# Tuning a nanobody against a Bacillales universal stress protein

The target was a Bacillales protein of the universal stress protein family, possibly a single domain of it.

Target sequence: MFSKIILAADGSDHSVRAAKKALELARISESPAIELLHVVSGSTSKTDVLHHGDSDSATRKRLKELEPIVNMIEAENIPVSIEMITASSNVAESIIKHVNDVHPDVLVLGSRGLSSVQTMVLGSVSHKVMKYVKAPVMMVK

Starting nanobody: QVQLQESGGGLVQPGGSLRLSCAASGTRISFSEMGWYRQAPGKERELVASISILGRTKYAESVEGRFTISRDNVKNTLYLQMNSLKPEDTAMYYCRDINRSSWGQGTQVTVSS

Folding the sequences together gives this model.
């Protein structure tokens, strides 16, 4: 039923609650897979790489932020991957394009899962994502 | 976009060893569960070994104790160390990004007495 699930995650308590619901959907699916979608600031991401000279250091930092959620999913033997979106100028459009290209069965997001650009859950980024993403969207409070 | 290129296959005697490599591009292998699969002539492609994002490994019963999956996140390369090889291990071996369902082109392993 929900075999391909995208979970928007930033490592917050809101993302943990969203992850729990994504796991409930996965448990009722025949061959589930979860993609953790994590948005990073383009300036921060590029600056980290250039200043450190080591993309593995930035990669380890991002993995550490998501580790609690990855552990929850792996503990249930559900395939998981991480997708990083570098949002340089238009966070909402980048998210919408990615999700619509992937064609997931559902996009799951928490109340703050898209607030990495300091917007409210129902701010401009979340509003555009819900409006233009073609897949079903589950918002977890 | 995701490209996986296997290497390291070849002809080896029973009891021998090989190390397969899979160079990845278009993705970070540390961000996905990665696996090695094999397909013998006339058989279905089967999972040989996998390694999760957090480093949890799984092995097919037929290879457990003989094969070791590992990765180098700096080189973005997946490995399969194959020891104590048997004629039954003869197959085309494929690297896979499991969650994205991306495959490499394969590398042949032949174990002949």
């Amino acid at each position: 039923m929900f075999s391909k699930i995208i979970l928007a995650a930033d490592g917050s308590d809101h993302s943990v609650r969203a992850a729990k619901k994504a796991l409930e959907l996965a448990r009722i699916s025949e061959s589930p897979a979860i993609e953790l979608l994590h948005v990073v600031s383009g300036s921060t991401s590029k600056t980290d790489v250039l200043h450190h000279g080591d993309s593995d250091s930035a990669t380890r930092k991002r993995l550490k932020e998501l580790e609690p959620i990855v552990n929850m999913i792996e503990a249930e033997n559900i395939p998981v991957s991480i997708e990083m979106i570098t949002a340089s100028s238009n966070v909402a459009e980048s998210i919408i394009k990615h999700v619509n290209d992937v064609h997931p069965d559902v996009l799951v997001l928490g109340s703050r899962g898209l607030s990495s650009v300091q917007t409210m859950v129902l701010g401009s980024v979340s509003h555009k994502v819900m409006k233009y993403v073609k897949a079903p969207v589950m918002m977890v409070k | 976009q995701v490209q996986l290129q296997e290497s390291g296959g070849g002809l080896v005697q029973p009891g021998g060893s090989l190390r397969l490599s899979c160079a990845a591009s278009g993705t970070r292998i540390s961000f996905s569960e990665m696996g090695w699969y094999r397909q013998a002539p006339g058989k279905e492609r089967e999972l040989v070994a996998s390694i999760s994002i957090l480093g949890r490994t799984k092995y097919a019963e037929s290879v457990e104790g003989r094969f070791t999956i590992s990765r180098d996140n700096v080189k973005n390369t997946l490995y399969l160390q194959m020891n104590s090889l048997k004629p039954e291990d003869t197959a085309m071996y494929y690297c896979r990004d499991i969650n994205r369902s991306s495959w490499g082109q394969g590398t042949q392993v032949t174990v002949s007495s």

All structures here were computed, and every gain or loss in binding reflects how a prediction model rated the interface, not a measurement. Numbering is sequential along each chain and follows no antibody scheme.

The starting nanobody lay across a target helix and a neighboring strand. In CDR1, Phe31 packed against target Thr59, Leu63, Ile82 and Met84. CDR2 gathered around target Val70 and Glu74, while Asn99 and Arg100 of CDR3 met the strand at target Val80, Ser81 and Glu83. Each mutant was built from and compared with the best design so far, called the reference.

## 1. L54H, R56Y, R100T

Binder Leu54 had rested on target Glu67, Val70, Asn71 and Glu74, while Arg56 and Arg100 formed salt bridges with target Glu74 and Glu83, respectively. The mutant came out far behind in the prediction and had no reliable pose. Losing two charge pairs and an aliphatic contact may have been too much.

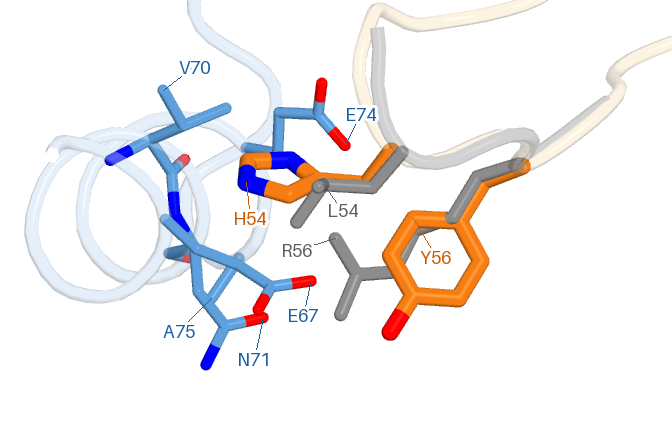
L54H and R56Y are overlaid on the reference pose near target Val70, Asn71 and Glu74, with old side chains gray, new ones orange and target residues blue. Only one of the repeated predictions is pictured each time, with dashes for its possible hydrogen bonds; a bond that most other predictions lack is treated as absent in the text.

## 2. I53E

Binder Ile53 had nestled against target Val70, Val80, Ser81 and Ile82, its backbone hydrogen-bonded to target Glu74. The calculation strongly disfavored glutamate and could not place the binder with confidence. A negative charge probably suited neither this largely hydrophobic patch nor the acid beside it.

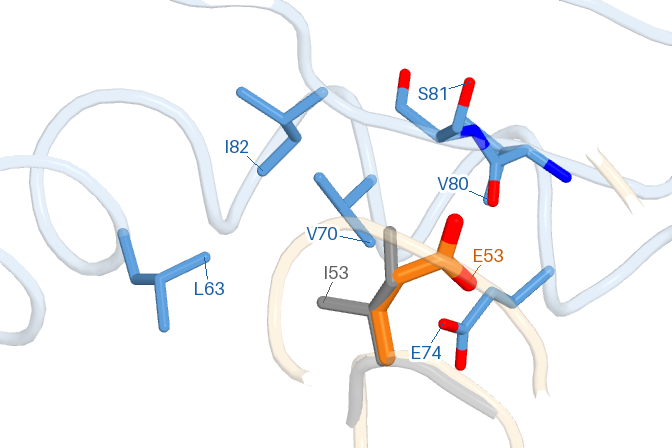
I53E is overlaid on the reference pose among target Val70, Glu74, Val80 and Ile82.

## 3. R28K, S52H

Binder Arg28 had grazed target Ser55 and Thr59, and Ser52 had hydrogen-bonded to target Glu74. The pair was computed to be highly unfavorable, leaving the pose uncertain. Histidine may have been too bulky for the serine's place, though neither change was tested alone.

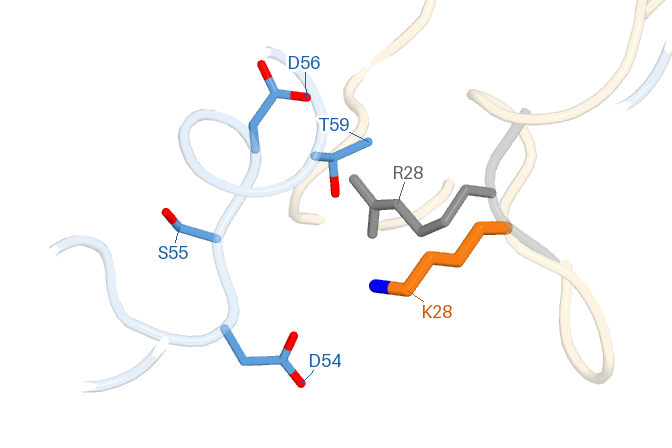
R28K is shown near target Ser55, Asp56 and Thr59.

## 4. L54Y, R56N, R100S

These changes again replaced binder Leu54 on the target helix and the arginines paired with target Glu74 and Glu83. The mutant was far inferior by the score, and no dependable complex emerged. Removing the salt bridges was a plausible cause, inseparable here from adding the large tyrosine ring.

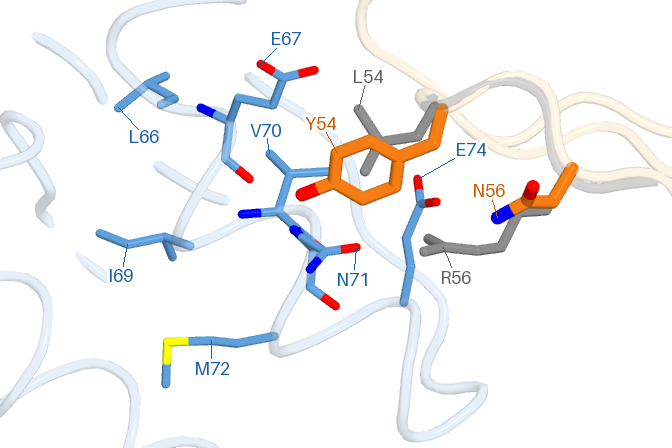
L54Y and R56N are overlaid on the reference pose beside target Glu67, Val70, Asn71 and Glu74.

## 5. R28G, I53Y, N99S

Binder Arg28 had brushed target Thr59, Ile53 had covered the hydrophobic patch, and Asn99 had hydrogen-bonded to target Ser81 and the backbone of target Ile34. Together the changes were predicted to destabilize the complex severely. No trustworthy pose remained, so crowding by tyrosine is only a conjecture.

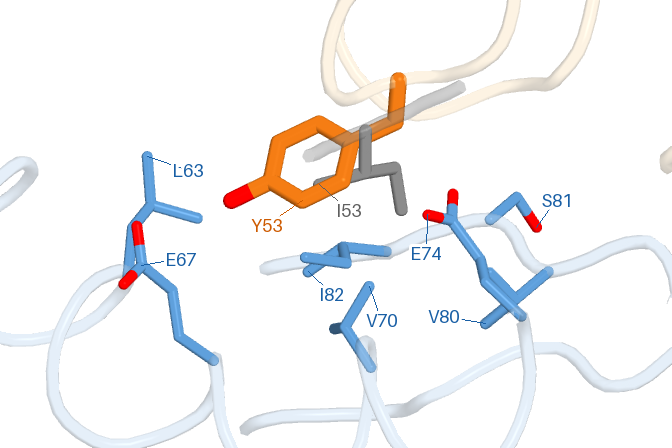
I53Y is shown with target Val70, Val80 and Ile82.

## 6. S52T

Binder Ser52 had both touched and hydrogen-bonded to target Glu74. Threonine came out ahead in the prediction and entered the reference. It made the same contacts, which therefore do not explain the gain; perhaps its branched side chain held the hydroxyl more steadily.

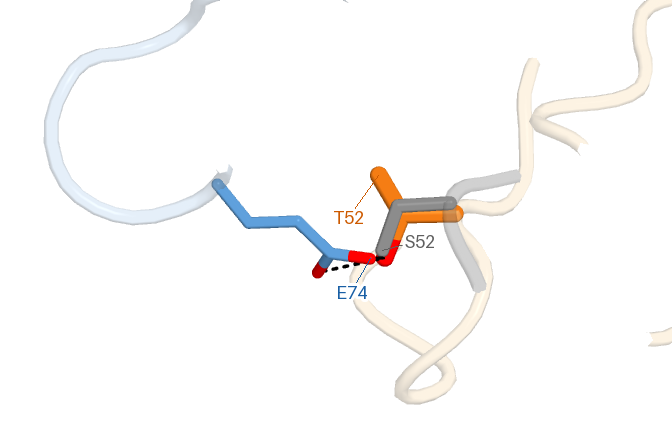
S52T is shown beside target Glu74.

## 7. R28L, R56N, R100N

Binder Arg28 had skimmed target Ser55 and Thr59, Arg56 had engaged target Asn71 and Glu74, and Arg100 had reached target Glu83 and the Ile82 backbone. The calculation disfavored this mutant. Leu28 only grazed the target, Asn56 hydrogen-bonded to target Glu74, and Asn100 found no lasting partner. The missing salt bridges likely contributed.

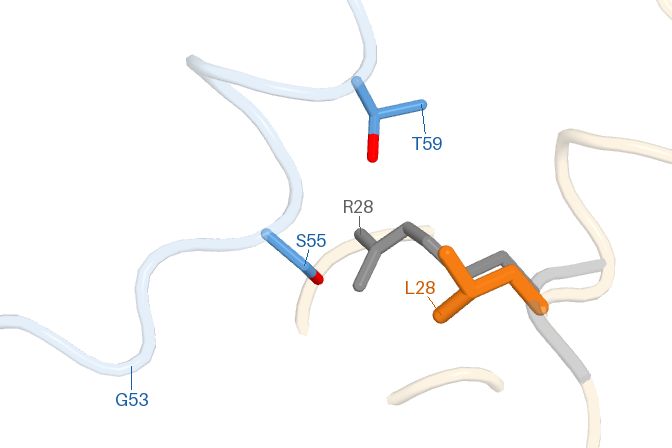
R28L is shown near target Ser55 and Thr59.

## 8. S32R, I53N, N99L

Binder Ser32 had lightly touched target Val80 and Ser81, Ile53 had occupied the hydrophobic patch, and Asn99 had lain along target Pro79, Val80 and Ser81. The combination fell far behind in the prediction, with no credible pose. A polar amide on the patch or a bulky arginine beside the strand could have been responsible.

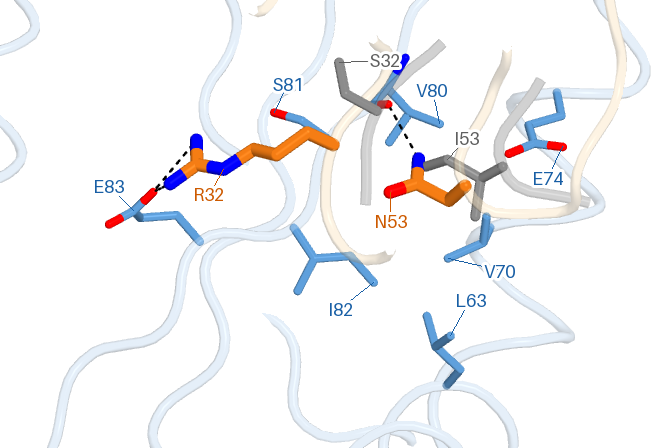
I53N and S32R are shown with target Val70, Val80, Ser81 and Ile82.

## 9. N99Q, R100N

Binder Asn99 had hydrogen-bonded to the backbone of target Val80, and Arg100 had paired with target Glu83. The changes were computed to be very unfavorable, and the binder's placement became uncertain. Since R100N also occurred in the less damaged mutant 7, the longer glutamine may have added to the cost.

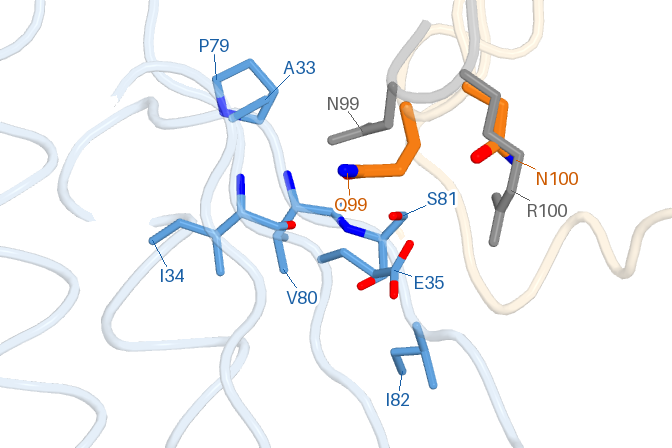
N99Q and R100N are overlaid on the reference pose near target Ile34, Val80, Ser81 and Ile82.

## 10. I53L, R56H

Binder Ile53 had sat on the hydrophobic patch, with Arg56 bonded to target Asn71 and Glu74. This mutant was inferior by the score. Leu53 kept the isoleucine's contacts, but His56 offered only a hydrogen bond to target Glu74, and binder Asn99 lost its packing against target Pro79 and Val80. The lost salt bridge is a likely cause, although leucine's shape may also have mattered.

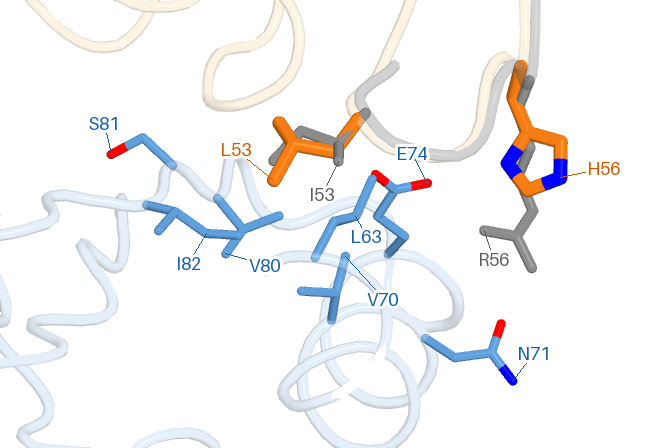
I53L and R56H are shown with target Val70, Asn71, Glu74 and Ile82.

## 11. R100L

Binder Arg100 had formed a salt bridge with target Glu83 and a hydrogen bond to the backbone of target Ile82. Leucine was predicted to destabilize the complex greatly, and no reliable pose was found. It can make neither interaction, which suggests that this arginine was an important polar anchor.

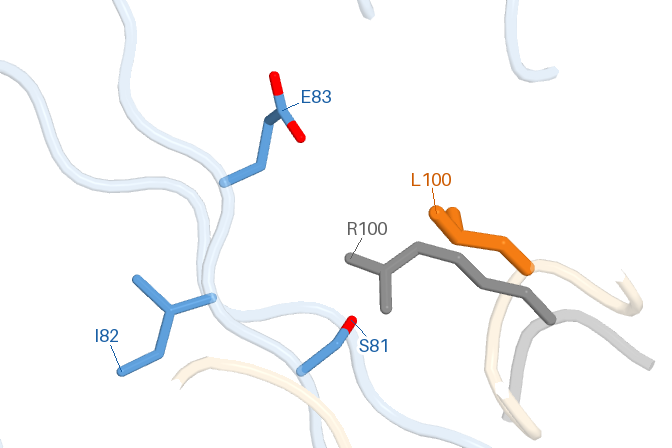
R100L is shown beside target Ser81, Ile82 and Glu83.

## 12. E33H, I53V

Binder Glu33 had scarcely reached target Val80, while Ile53 spanned the patch from target Val70 to Ile82. The calculation favored the pair, and both were carried forward.

His33 packed against target Pro79. Val53 retained only the packing on target Val70 and its backbone bond to target Glu74. Elsewhere, binder Arg28 settled against target Thr59 and Arg56 against target Glu74, while Asn99 traded a backbone partner, target Val80, for Ile34. Removing an acid or trimming position 53 may have let the loops seat better.

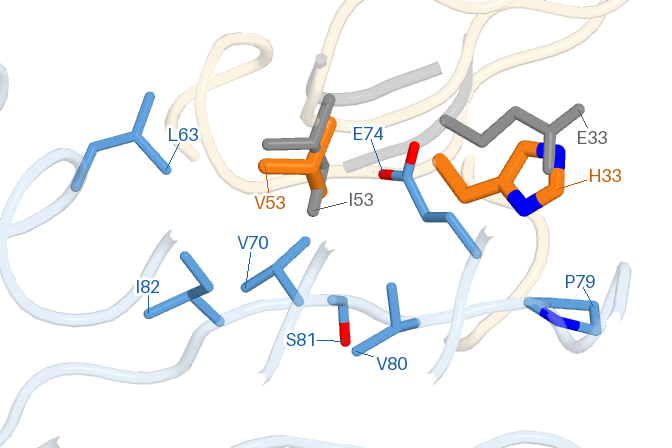
I53V and E33H are shown with target Val70, Glu74, Pro79 and Val80.

## 13. R28Y, N99Y

Binder Arg28 had by now bonded to target Asp56 and Thr59, and Asn99 to target Ile34, Pro79 and Ser81. The double tyrosine mutant was far inferior by the score. Tyr28 shifted to target Val49 through His52, Tyr99 lay on target Lys4, Ala33, Ile34, Glu35 and Ser81, and binder Arg56 stopped packing against target Glu74. The new contacts apparently could not repay the lost salt bridge and hydrogen bonds.

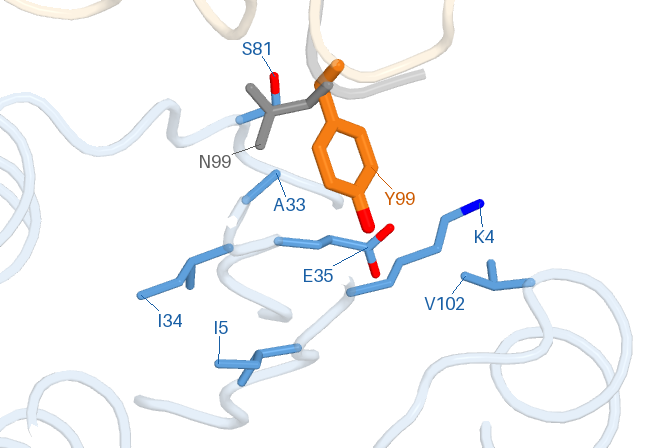
N99Y is shown among target Lys4, Ala33, Ile34, Glu35 and Ser81.

## 14. L54I

Binder Leu54 had stretched across target Glu67, Val70, Asn71 and Glu74. Its isomer was strongly disfavored by the calculation. Ile54 no longer reached target Glu67, and binder Arg56 exchanged its salt bridge with target Glu74 for a hydrogen bond to that residue's backbone. Branching nearer the main chain probably shortened the reach and disturbed the loop.

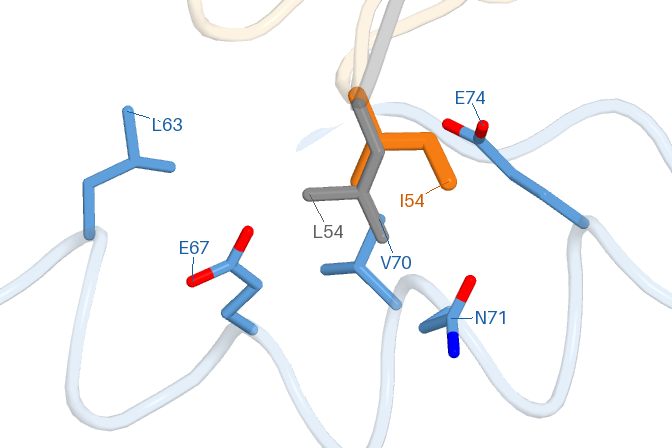
L54I is shown against target Glu67, Val70, Asn71 and Glu74.

## 15. S30E, F31L, N99L

Binder Ser30 had grazed target Thr59, Phe31 had packed against target Thr59, Leu63, Ile82 and Met84, and Asn99 had hydrogen-bonded to target Ile34, Pro79 and Ser81. The changes were predicted to stabilize the complex, and this mutant became the reference.

Glu30 only brushed target Arg60 and Leu63, and Leu31 preserved the phenylalanine's contacts. Leu99 covered target Ala33, Ile34, Pro79, Val80 and Ser81, while the backbone of binder His33 gained a hydrogen bond to target Ser81. Leucine plausibly suited that mostly nonpolar surface, but it cannot take sole credit, and it had not rescued mutant 8.

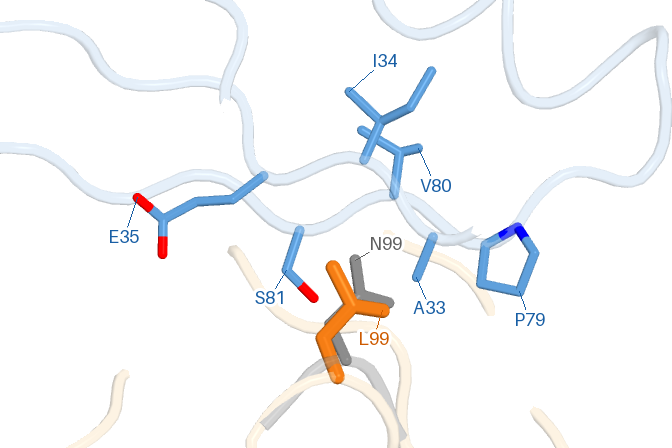
N99L is shown with target Ala33, Ile34, Pro79, Val80 and Ser81.

## 16. L99D

Binder Leu99 had spanned target Ala33, Ile34 and Pro79 through Ser81. Aspartate came out far behind in the prediction. It hydrogen-bonded to target Val80 and Ser81 but abandoned Ala33 and Ile34. Binder His33 also lost its bond to target Ser81, and Arg56 its packing on target Glu74. Stripping water from a charge probably cost more than the new bonds returned.

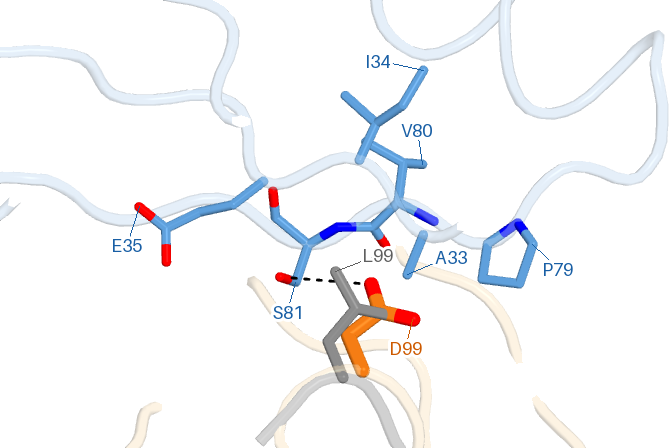
L99D is shown with target Ala33, Ile34, Pro79, Val80 and Ser81.

## The resulting design

Mutant 15 was the best overall, carrying S30E, F31L, E33H, S52T, I53V and N99L. It was far superior to the start by the score, with a confidently predicted interface.

Final sequence: QVQLQESGGGLVQPGGSLRLSCAASGTRIELSHMGWYRQAPGKERELVASITVLGRTKYAESVEGRFTISRDNVKNTLYLQMNSLKPEDTAMYYCRDILRSSWGQGTQVTVSS

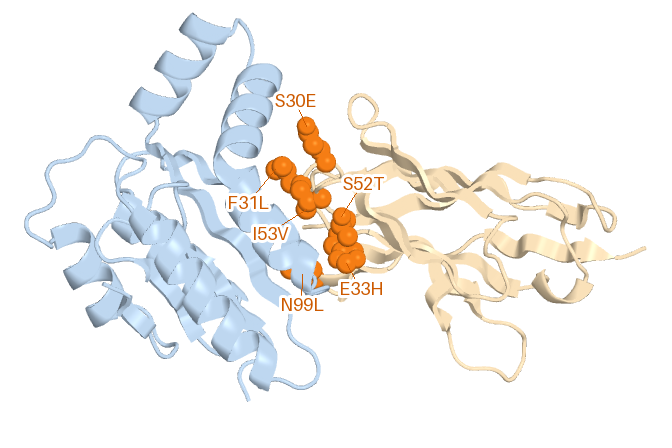
The whole final complex is shown with the target pale blue, the binder pale orange and side chains that differ from the start as orange spheres.

## What this target wants

The predictions favored a CDR2 built around target Glu74, with binder Thr52 supplying a hydroxyl, the backbone at 53 and 54 further hydrogen bonds, and Arg56 a positive charge. Nonpolar packing came from binder Leu31, a compact aliphatic residue at 53, Leu54 along the helix and, in the final setting, Leu99. Binder His33 met target Pro79, while Arg28 and Arg100 paired with target Asp56 and Glu83.

The clearest things to avoid in the binder, each computed as a single change, were an acid at 53 or 99, isoleucine at 54 and leucine at 100. Combined changes also argued, less directly, against bulky rings at 52, 53 or 99 and against giving up Arg56 or Arg100.